The target is a SUKH-4 immunity protein from Thermomonosporaceae.

Target sequence: MISHQEMSDLWGEDGLLYIPPEHVERFRFDLRMLSPEAAIPAEVPLLFTAYIDDEIKLFNVLEIQVGDNEPMGLLALGAVPDEKMYYCLDGDTGRVLLLDLGDQVGLEPVNSSLATFVEFLYRLEQFIRADQGRATRAPRAAELRRELAALDPSAFADPESWWSIAFNQLQ

Starting binder sequence: GYKIVEFILKIYTPDETITLTFDVEVDEDFDVSDYYNLPKYTNGDYVLRPYVGESDDGKPYITFRRRRR

Folding the sequences together gives this model.
Amino acid sequence: MISHQEMSDLWGEDGLLYIPPEHVERFRFDLRMLSPEAAIPAEVPLLFTAYIDDEIKLFNVLEIQVGDNEPMGLLALGAVPDEKMYYCLDGDTGRVLLLDLGDQVGLEPVNSSLATFVEFLYRLEQFIRADQGRATRAPRAAELRRELAALDPSAFADPESWWSIAFNQLQ
Amino acid sequence: GYKIVEFILKIYTPDETITLTFDVEVDEDFDVSDYYNLPKYTNGDYVLRPYVGESDDGKPYITFRRRRR
């Protein structure tokens, strides 16, 4: 797992944001499932932004009810840039979910923990920075996929999952 | 067939609670206890998918786009 220092080296201290301690207490998150110091990057090009300019704001507490089910609590972490799609931390399980409020409402798992989600963002930031074009992208993506699948197998267990579809398109 | 399931989102802000309600069209066999798989039961397939392209000047770029299935 990456360290806080590694995150700071990649994104800079001013490129990191921190989940407020009151939310960590409120949801009773397992600290081992959180990223180092509960830090998230402010932006990862094309994949993630903490700068949300709509009704949902960074670190808002959300509640979702589908049909007559019991409501579930979420913590907003960020969004897919320029989309009504929000990465959320599940208050009950500690998983990272994607909430889609676009044309079709959707909710789906992304990563088993904030720790692995942030490590995926870290590795994808490096991948994007090192991209040298189409000729080398597919084999580099395939190698990264193997490494990330070892880190968080749940992210790729379903061939229709968020990360599975993403990597199929990169390869 | 399809049916309609209500999706209610509450956003807790310091000043108010914002409530958004959505009617979601899903397959007739959708069980609400399986809501973590909601996209697999929806009538449309607007799931965001990564896309890799090349700019007009030949420089590579990576982006994510909605794709209709």
């Amino acid at each position: 797992m990456i360290s806080h220092q590694e995150m700071s080296d990649l994104w800079g201290e001013d490129g990191l944001l921190y989940i407020p301690p009151e939310h960590v207490e409120r949801f009773r998150f397992d600290l081992r499932m959180l990223s180092p110091e509960a830090a998230i990057p402010a932006e990862v090009p094309l994949l993630f932004t903490a700068y949300i300019d709509d009704e949902i704001k960074l670190f808002n507490v959300l509640e979702i009810q589908v049909g007559d089910n019991e409501p579930m609590g979420l913590l907003a972490l960020g969004a897919v840039p320029d989309e009504k799609m929000y990465y959320c931390l599940d208050g009950d399980t500690g998983r990272v979910l994607l909430l889609d409020l676009g044309d079709q409402v959707g909710l789906e798992p992304v990563n088993s923990s904030l720790a692995t989600f942030v490590e995926f963002l870290y590795r994808l930031e490096q991948f994007i920075r090192a991209d040298q074009g189409r000729a080398t992208r597919a084999p580099r993506a395939a190698e990264l996929r193997r490494e990330l699948a070892a880190l968080d197998p749940s992210a790729f267990a379903d061939p229709e999952s968020w990360w599975s579809i993403a990597f199929n398109q990169l390869q | 067939g399809y049916k309609i399931v209500e999706f209610i989102l509450k956003i807790y802000t310091p000043d108010e609670t914002i409530t958004l309600t959505f009617d979601v069209e899903v397959d007739e066999d959708f069980d609400v206890s399986d809501y973590y798989n909601l996209p697999k039961y929806t009538n449309g397939d607007y799931v965001l998918r990564p896309y890799v392209g090349e700019s007009d000047d030949g420089k590579p770029y990576i982006t994510f786009r909605r794709r209709r299935r």

Every structure here, and every gain, loss or tie in binding, is computed rather than measured.

## Mutant 1: G53D

Would ordering G53D give me a better binder than the starting design? No, the prediction is an equivalent binder. Neither glycine nor aspartate at this position in the binder's third strand keeps steady contact with the target. The starting design remains the template, the best design so far.

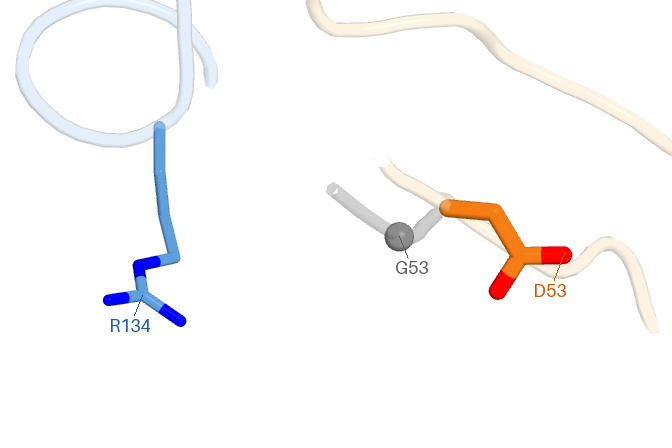
G53D near target Arg134, with the old residue gray, the new one orange and the target blue. Only one of the repeated predictions is pictured each time, with dashes for its possible hydrogen bonds; some don't hold up in repeat predictions, and the text doesn't count them.

## Mutant 2: F22Y

Is binding lost with F22Y? No, predicted binding is gained, and this mutant becomes the template. Either ring, on the binder's second strand, rests against target Leu101 and Val105, so local contacts do not explain the gain. Farther away, binder Val52 and Gly58 gain backbone hydrogen bonds to target Gln169 and Arg137, respectively.

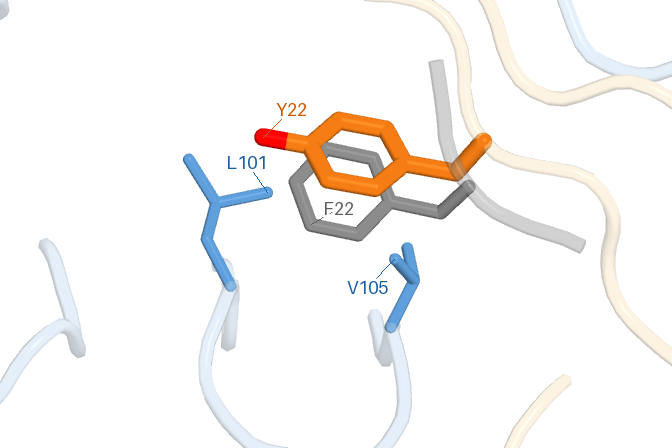
F22Y beside target Leu101 and Val105.

## Mutant 3: L20K/V32P/F64S

Would swapping the template for L20K/V32P/F64S improve our hit? Yes, it is a predicted improvement, and all three substitutions carry forward. On the binder's second strand, Lys20 forms a salt bridge with target Glu55, where leucine had no lasting contact. Loop residue Pro32 keeps valine's backbone hydrogen bond to target Asn69. On the fourth strand, Ser64 gives up phenylalanine's close fit against a largely hydrophobic target patch including Leu47, Met85 and Trp162. The new charge pair may help, but no substitution is tested alone.

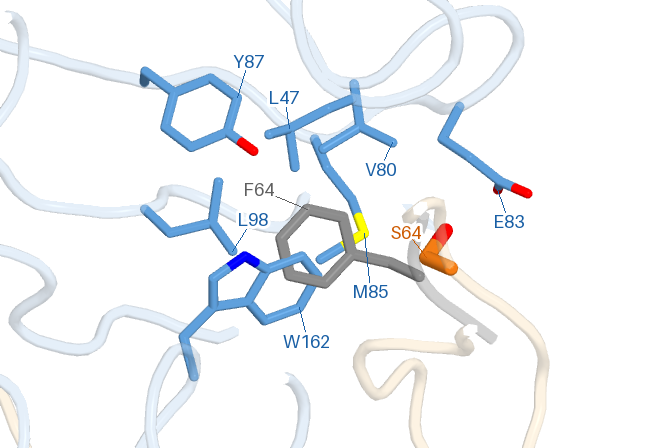
F64S among target Leu47, Val80, Met85, Trp162 and their neighbours.

## Mutant 4: L48K

Does L48K strengthen or weaken the complex? It weakens the modelled complex, so the template stays. Like leucine, lysine on the binder's third strand lies against target Met85, and it adds a salt bridge to target Glu83. That pairing may not repay the cost of placing a charge beside a nonpolar surface.

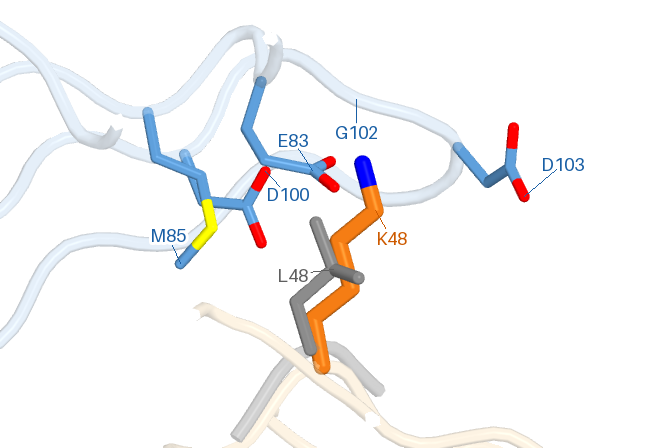
L48K with target Glu83, Met85, Asp100 and Asp103.

## Mutant 5: L9M/K20E/S64N

Would ordering L9M/K20E/S64N give me a better binder? No, a far worse one is predicted, and the template stands. Binder Glu20 puts a negative charge beside target Glu55, turning a salt bridge into likely repulsion. The other substitutions may contribute: first-strand Met9 trades target Leu62 for Ile56 and Ile64, while binder Asn64 sits closer than serine to target Glu83, Met85 and Trp162.

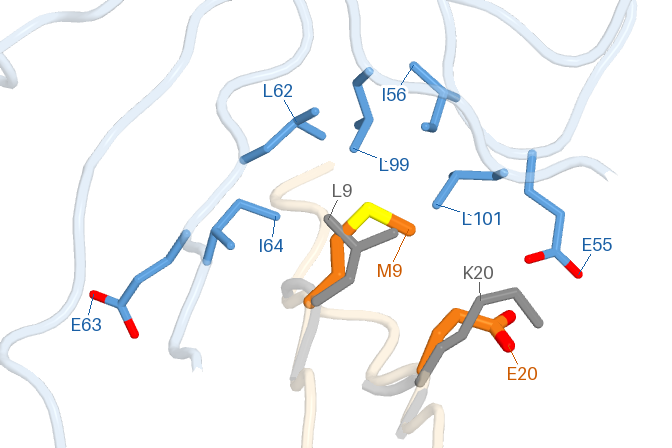
L9M and K20E near target Glu55, Ile56, Leu62, Ile64 and Leu101.

## Mutant 6: I11V/T63W/R66N

Is binding lost with I11V/T63W/R66N? Yes, predicted binding declines steeply, and none is kept. First-strand Val11 retains isoleucine's contacts with target Ile56, Asn60 and Leu62. On the binder's fourth strand, Trp63 loses threonine's hydrogen bond to the backbone of target Leu46, and Asn66 loses arginine's salt bridge to target Asp103. These polar losses are plausible causes, though their effects cannot be separated.

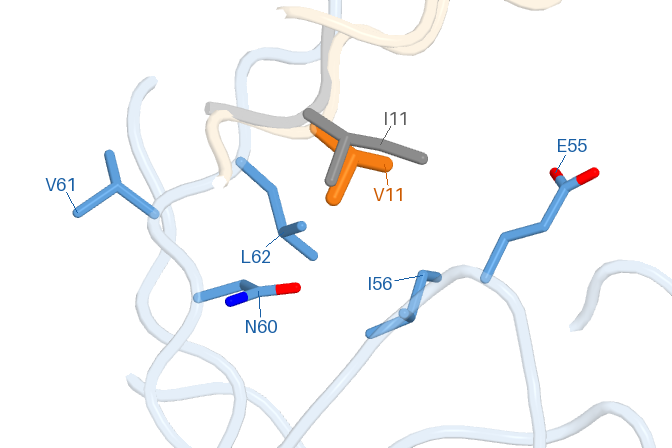
I11V against target Ile56, Asn60 and Leu62.

## Mutant 7: P39G/P60V

Would switching to P39G/P60V improve our hit? Yes, it is a computed improvement and becomes the template. In the binder's loop, Pro39 leans on target Gly106, whereas glycine, which has the amide hydrogen proline lacks, bonds to the backbone of target Leu107. Fourth-strand Val60 keeps proline's contacts with target Asp131 and Arg137, reaches target Ile128 and adds a backbone hydrogen bond to Asp131. Either substitution, or both, could be responsible.

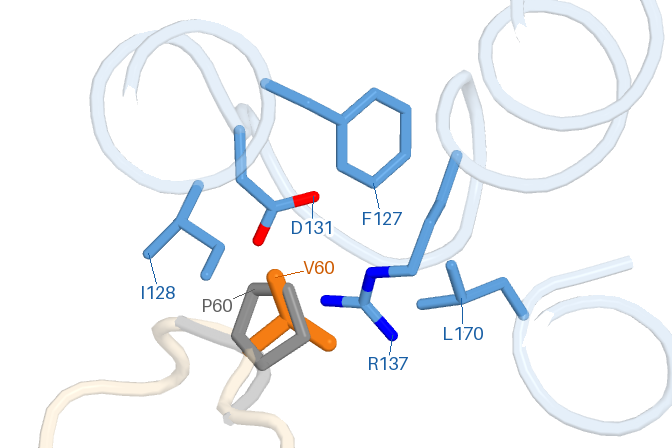
P60V with target Ile128, Asp131 and Arg137.

## Mutant 8: N37W/P50D

Does N37W/P50D strengthen or weaken the complex? It greatly weakens the predicted complex and is discarded. Binder loop residue Trp37 keeps asparagine's contact with target Pro109 and adds target Glu108 and Asp158. On the third strand, however, Asp50 loses proline's seat on target Trp162, Ile165 and Ala166, along with its backbone hydrogen bond to target Gln169. A carboxylate probably suits that hydrophobic patch poorly.

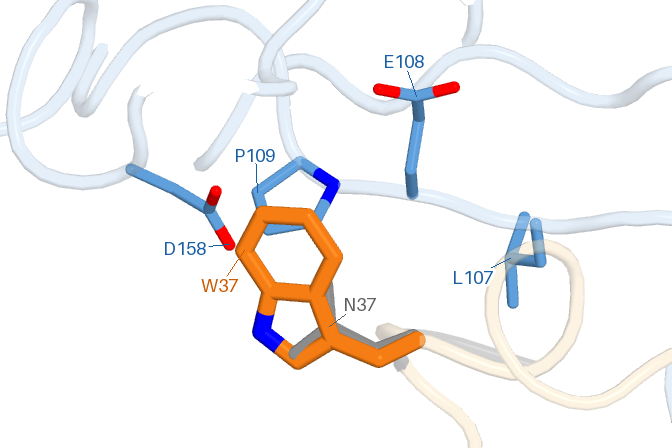
N37W near target Glu108, Pro109 and Asp158.

## Mutant 9: I18L/E54A/R66S

Would I get a better binder by ordering I18L/E54A/R66S? No, expect a much worse one; the template is unchanged. Second-strand residue 18 only grazes target Glu55 in either form. Third-strand Ala54 cannot make glutamate's salt bridges to target Arg134 and Arg137, and binder Ser66 drops the bridge to target Asp103. Lost charge pairing is the likeliest explanation.

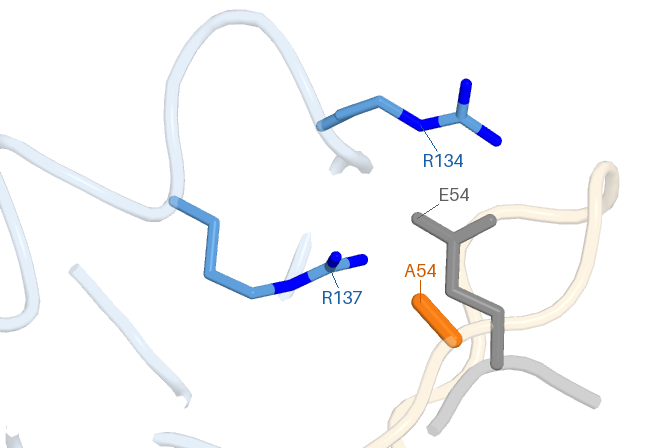
E54A beside target Arg134 and Arg137.

## Mutant 10: G58K

Is binding lost with G58K? No, it is predicted to be preserved, and the template stays. Glycine and lysine at this fourth-strand position both merely skim target Asp131, Gly133 and Arg137, so the longer side chain appears to add little.

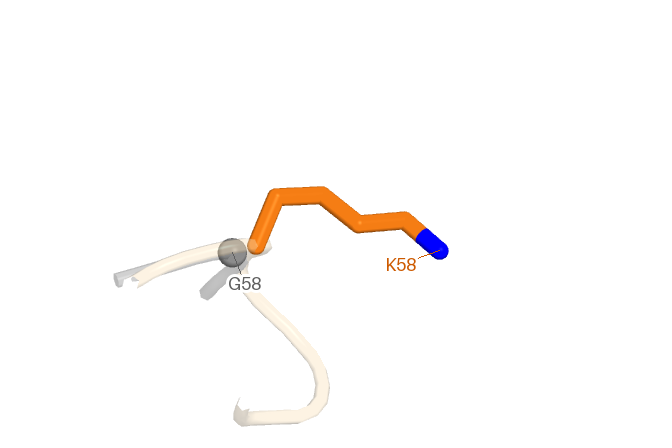
G58K, with no target residue close enough to be drawn.

## Mutant 11: G44A

Would replacing the template with G44A improve our hit? Yes, an improvement is predicted, and alanine carries forward. Its methyl group lets this binder loop settle against target Gln104, which glycine only brushes. Binder Tyr36 also gains hydrogen bonds to target Asp90 and the backbone of target Glu108, suggesting a better seated loop.

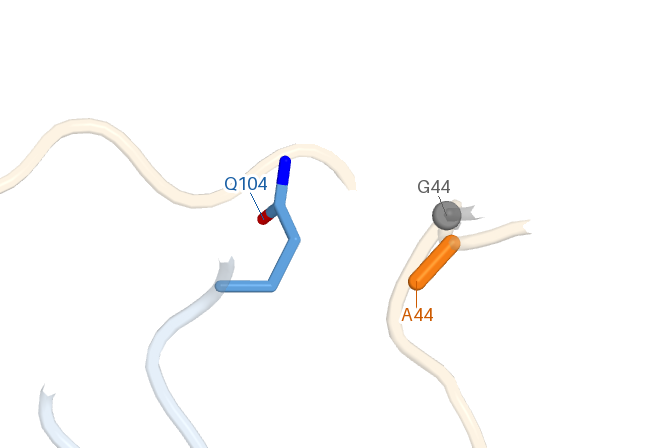
G44A next to target Gln104.

## Mutant 12: L38W

Does L38W strengthen or weaken the complex? It weakens the computed complex, so leucine stays. Binder loop residue Leu38 touches target Val66 and shares a backbone hydrogen bond with target Leu107. Tryptophan spreads over target Val66, Gly106 and Leu107 but loses that bond, and the backbone link from binder Tyr36 to target Glu108 goes too. The bulky ring may push the loop out of alignment.

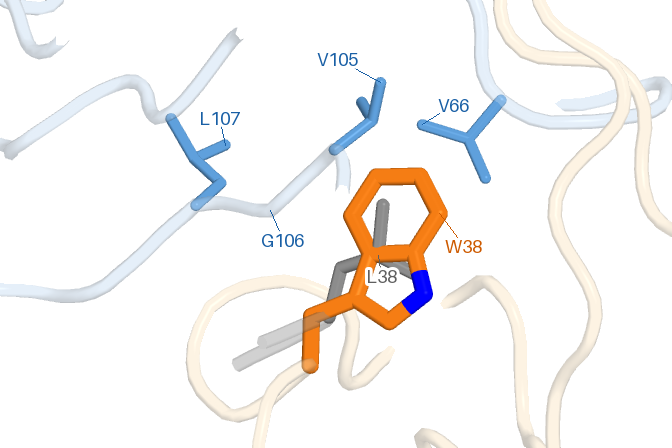
L38W with target Val66, Gly106 and Leu107.

## Mutant 13: Y35K/V52E

Would ordering Y35K/V52E give me a better binder? No, it is modelled as far worse and is set aside. In the binder's loop, Lys35 keeps tyrosine's contacts with target Val66 and Met72 but not Asn69. Third-strand Glu52 exchanges valine's hold on target Gln169 and Leu170 for a salt bridge to target Arg134. The binder shifts and loses backbone bonds to target Leu107 and Glu108, which may outweigh the new bridge.

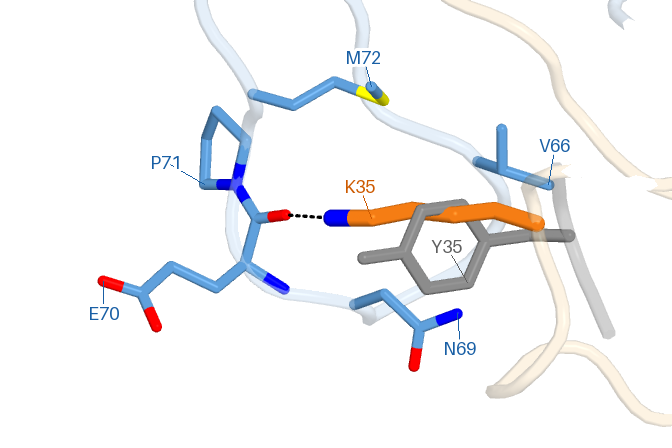
Y35K near target Val66, Asn69 and Met72.

## Mutant 14: K10I/K20H/P50H

Is binding lost with K10I/K20H/P50H? Yes, computed binding falls sharply, and the template holds. First-strand Ile10 keeps the backbone bond to target Glu63 but loses lysine's salt bridge. Binder His20 replaces the bridge to target Glu55 with a hydrogen bond, and binder His50 leaves target Trp162, Ile165 and Ala166. Both charge pairing and hydrophobic contact suffer, so no single substitution can be blamed.

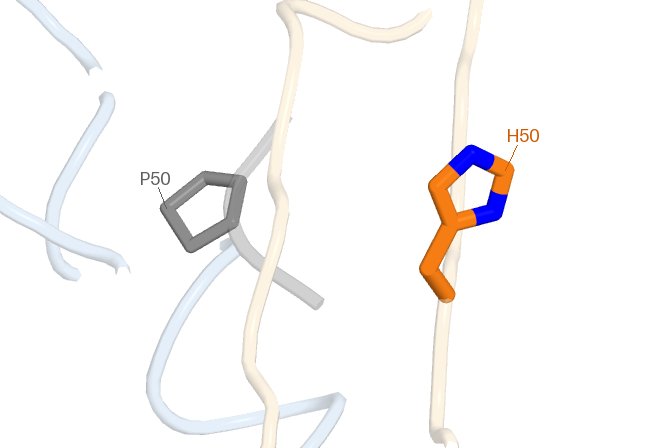
P50H, with the old binder laid onto the new pose and no target residue near enough to draw.

## Mutant 15: V5I/I8V

Would swapping the template for V5I/I8V improve our hit? No, the predicted change is lateral, and neither is kept. On the binder's first strand, Ile5 meets target Val66 more loosely than valine does. Val8 keeps the backbone hydrogen bond to target Gln65, an interaction open to either side chain.

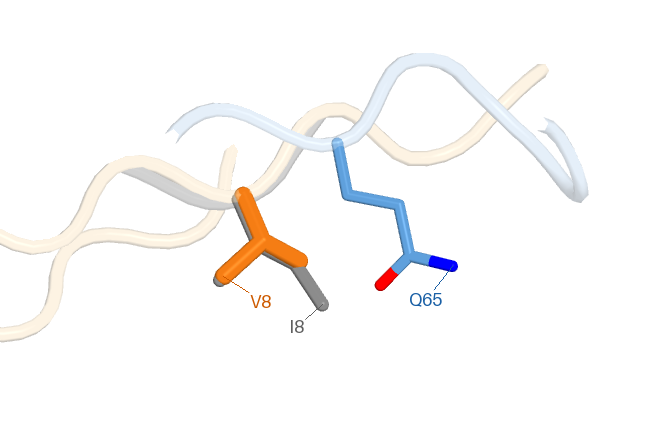
I8V beside target Gln65.

## Mutant 16: L38K

Does L38K strengthen or weaken the complex? It weakens the modelled complex severely, and leucine is retained. Lysine gives up both the contact with target Val66 and the backbone bond to target Leu107, and scarcely reaches target Pro109. Together with L38W, this suggests that the binder's loop needs a moderately sized hydrophobic residue here.

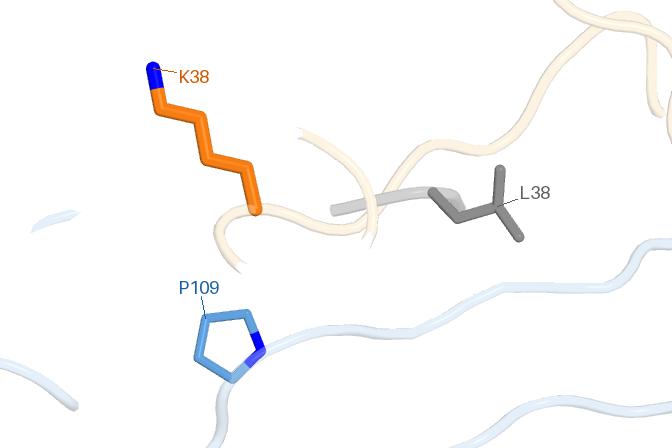
L38K near target Pro109, with the old binder laid onto the new pose.

## Mutant 17: Y51H

Would ordering Y51H give me a better binder? No, an equivalent one is expected, so tyrosine stays. Either ring on the binder's third strand makes only glancing contact with target Gln169, consistent with a peripheral role.

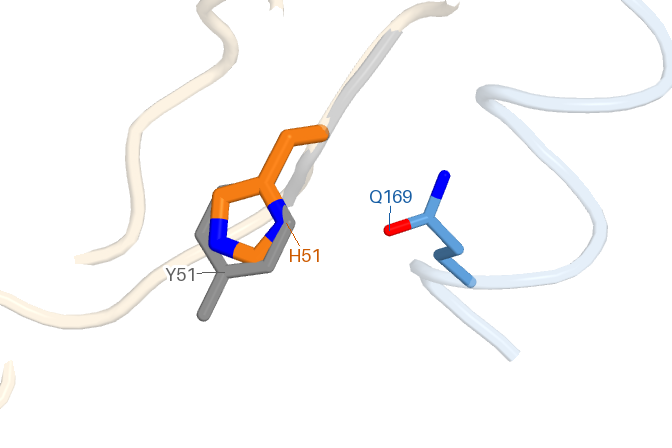
Y51H next to target Gln169.

## What the target wants

The best design is mutant 11, which carries L20K/F22Y/V32P/P39G/G44A/P60V/F64S. It is predicted to bind far better than the start, with a confidently modelled interface.

Final binder sequence: GYKIVEFILKIYTPDETITKTYDVEVDEDFDPSDYYNLGKYTNADYVLRPYVGESDDGKVYITSRRRRR

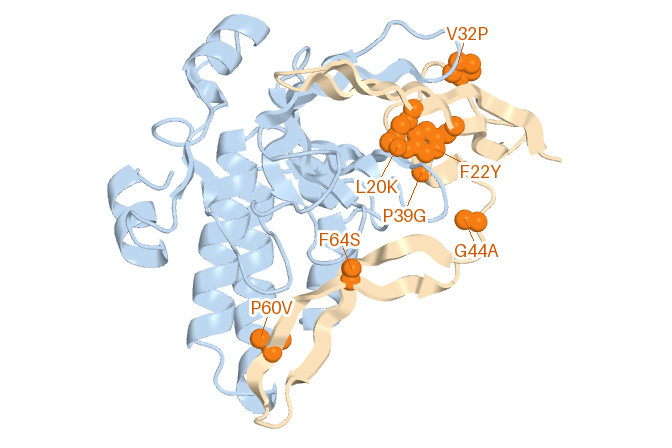
The whole final complex, with the target pale blue, the binder pale orange and side chains that differ from the start as orange spheres.

The predictions favor a binder anchored by backbone hydrogen bonds. Its first strand pairs with the target from Val61 to Gly67, while its loop residues Tyr36, Leu38 and Gly39 bond to target Leu107 and Glu108. Single substitutions support tyrosine at binder position 22, alanine at 44 and leucine at 38 and 48.

Combined substitutions give less certain guidance. They favor nonpolar binder residues on hydrophobic target surfaces: Pro50 on Trp162, Ile165 and Ala166, Val52 on Leu170, and Val60 on Ile128. They also favor complementary charges, with binder Lys10, Lys20 and Arg66 facing target Glu63, Glu55 and Asp103, respectively, and binder Glu54 facing target Arg134 and Arg137.

The predictions argue against extra bulk or lysine at binder position 38 and lysine at 48, and more tentatively against acidic residues at 20 or 52 and replacing Pro50 or Arg66. The substitutions tried at binder positions 5, 8, 51, 53 and 58 make little predicted difference.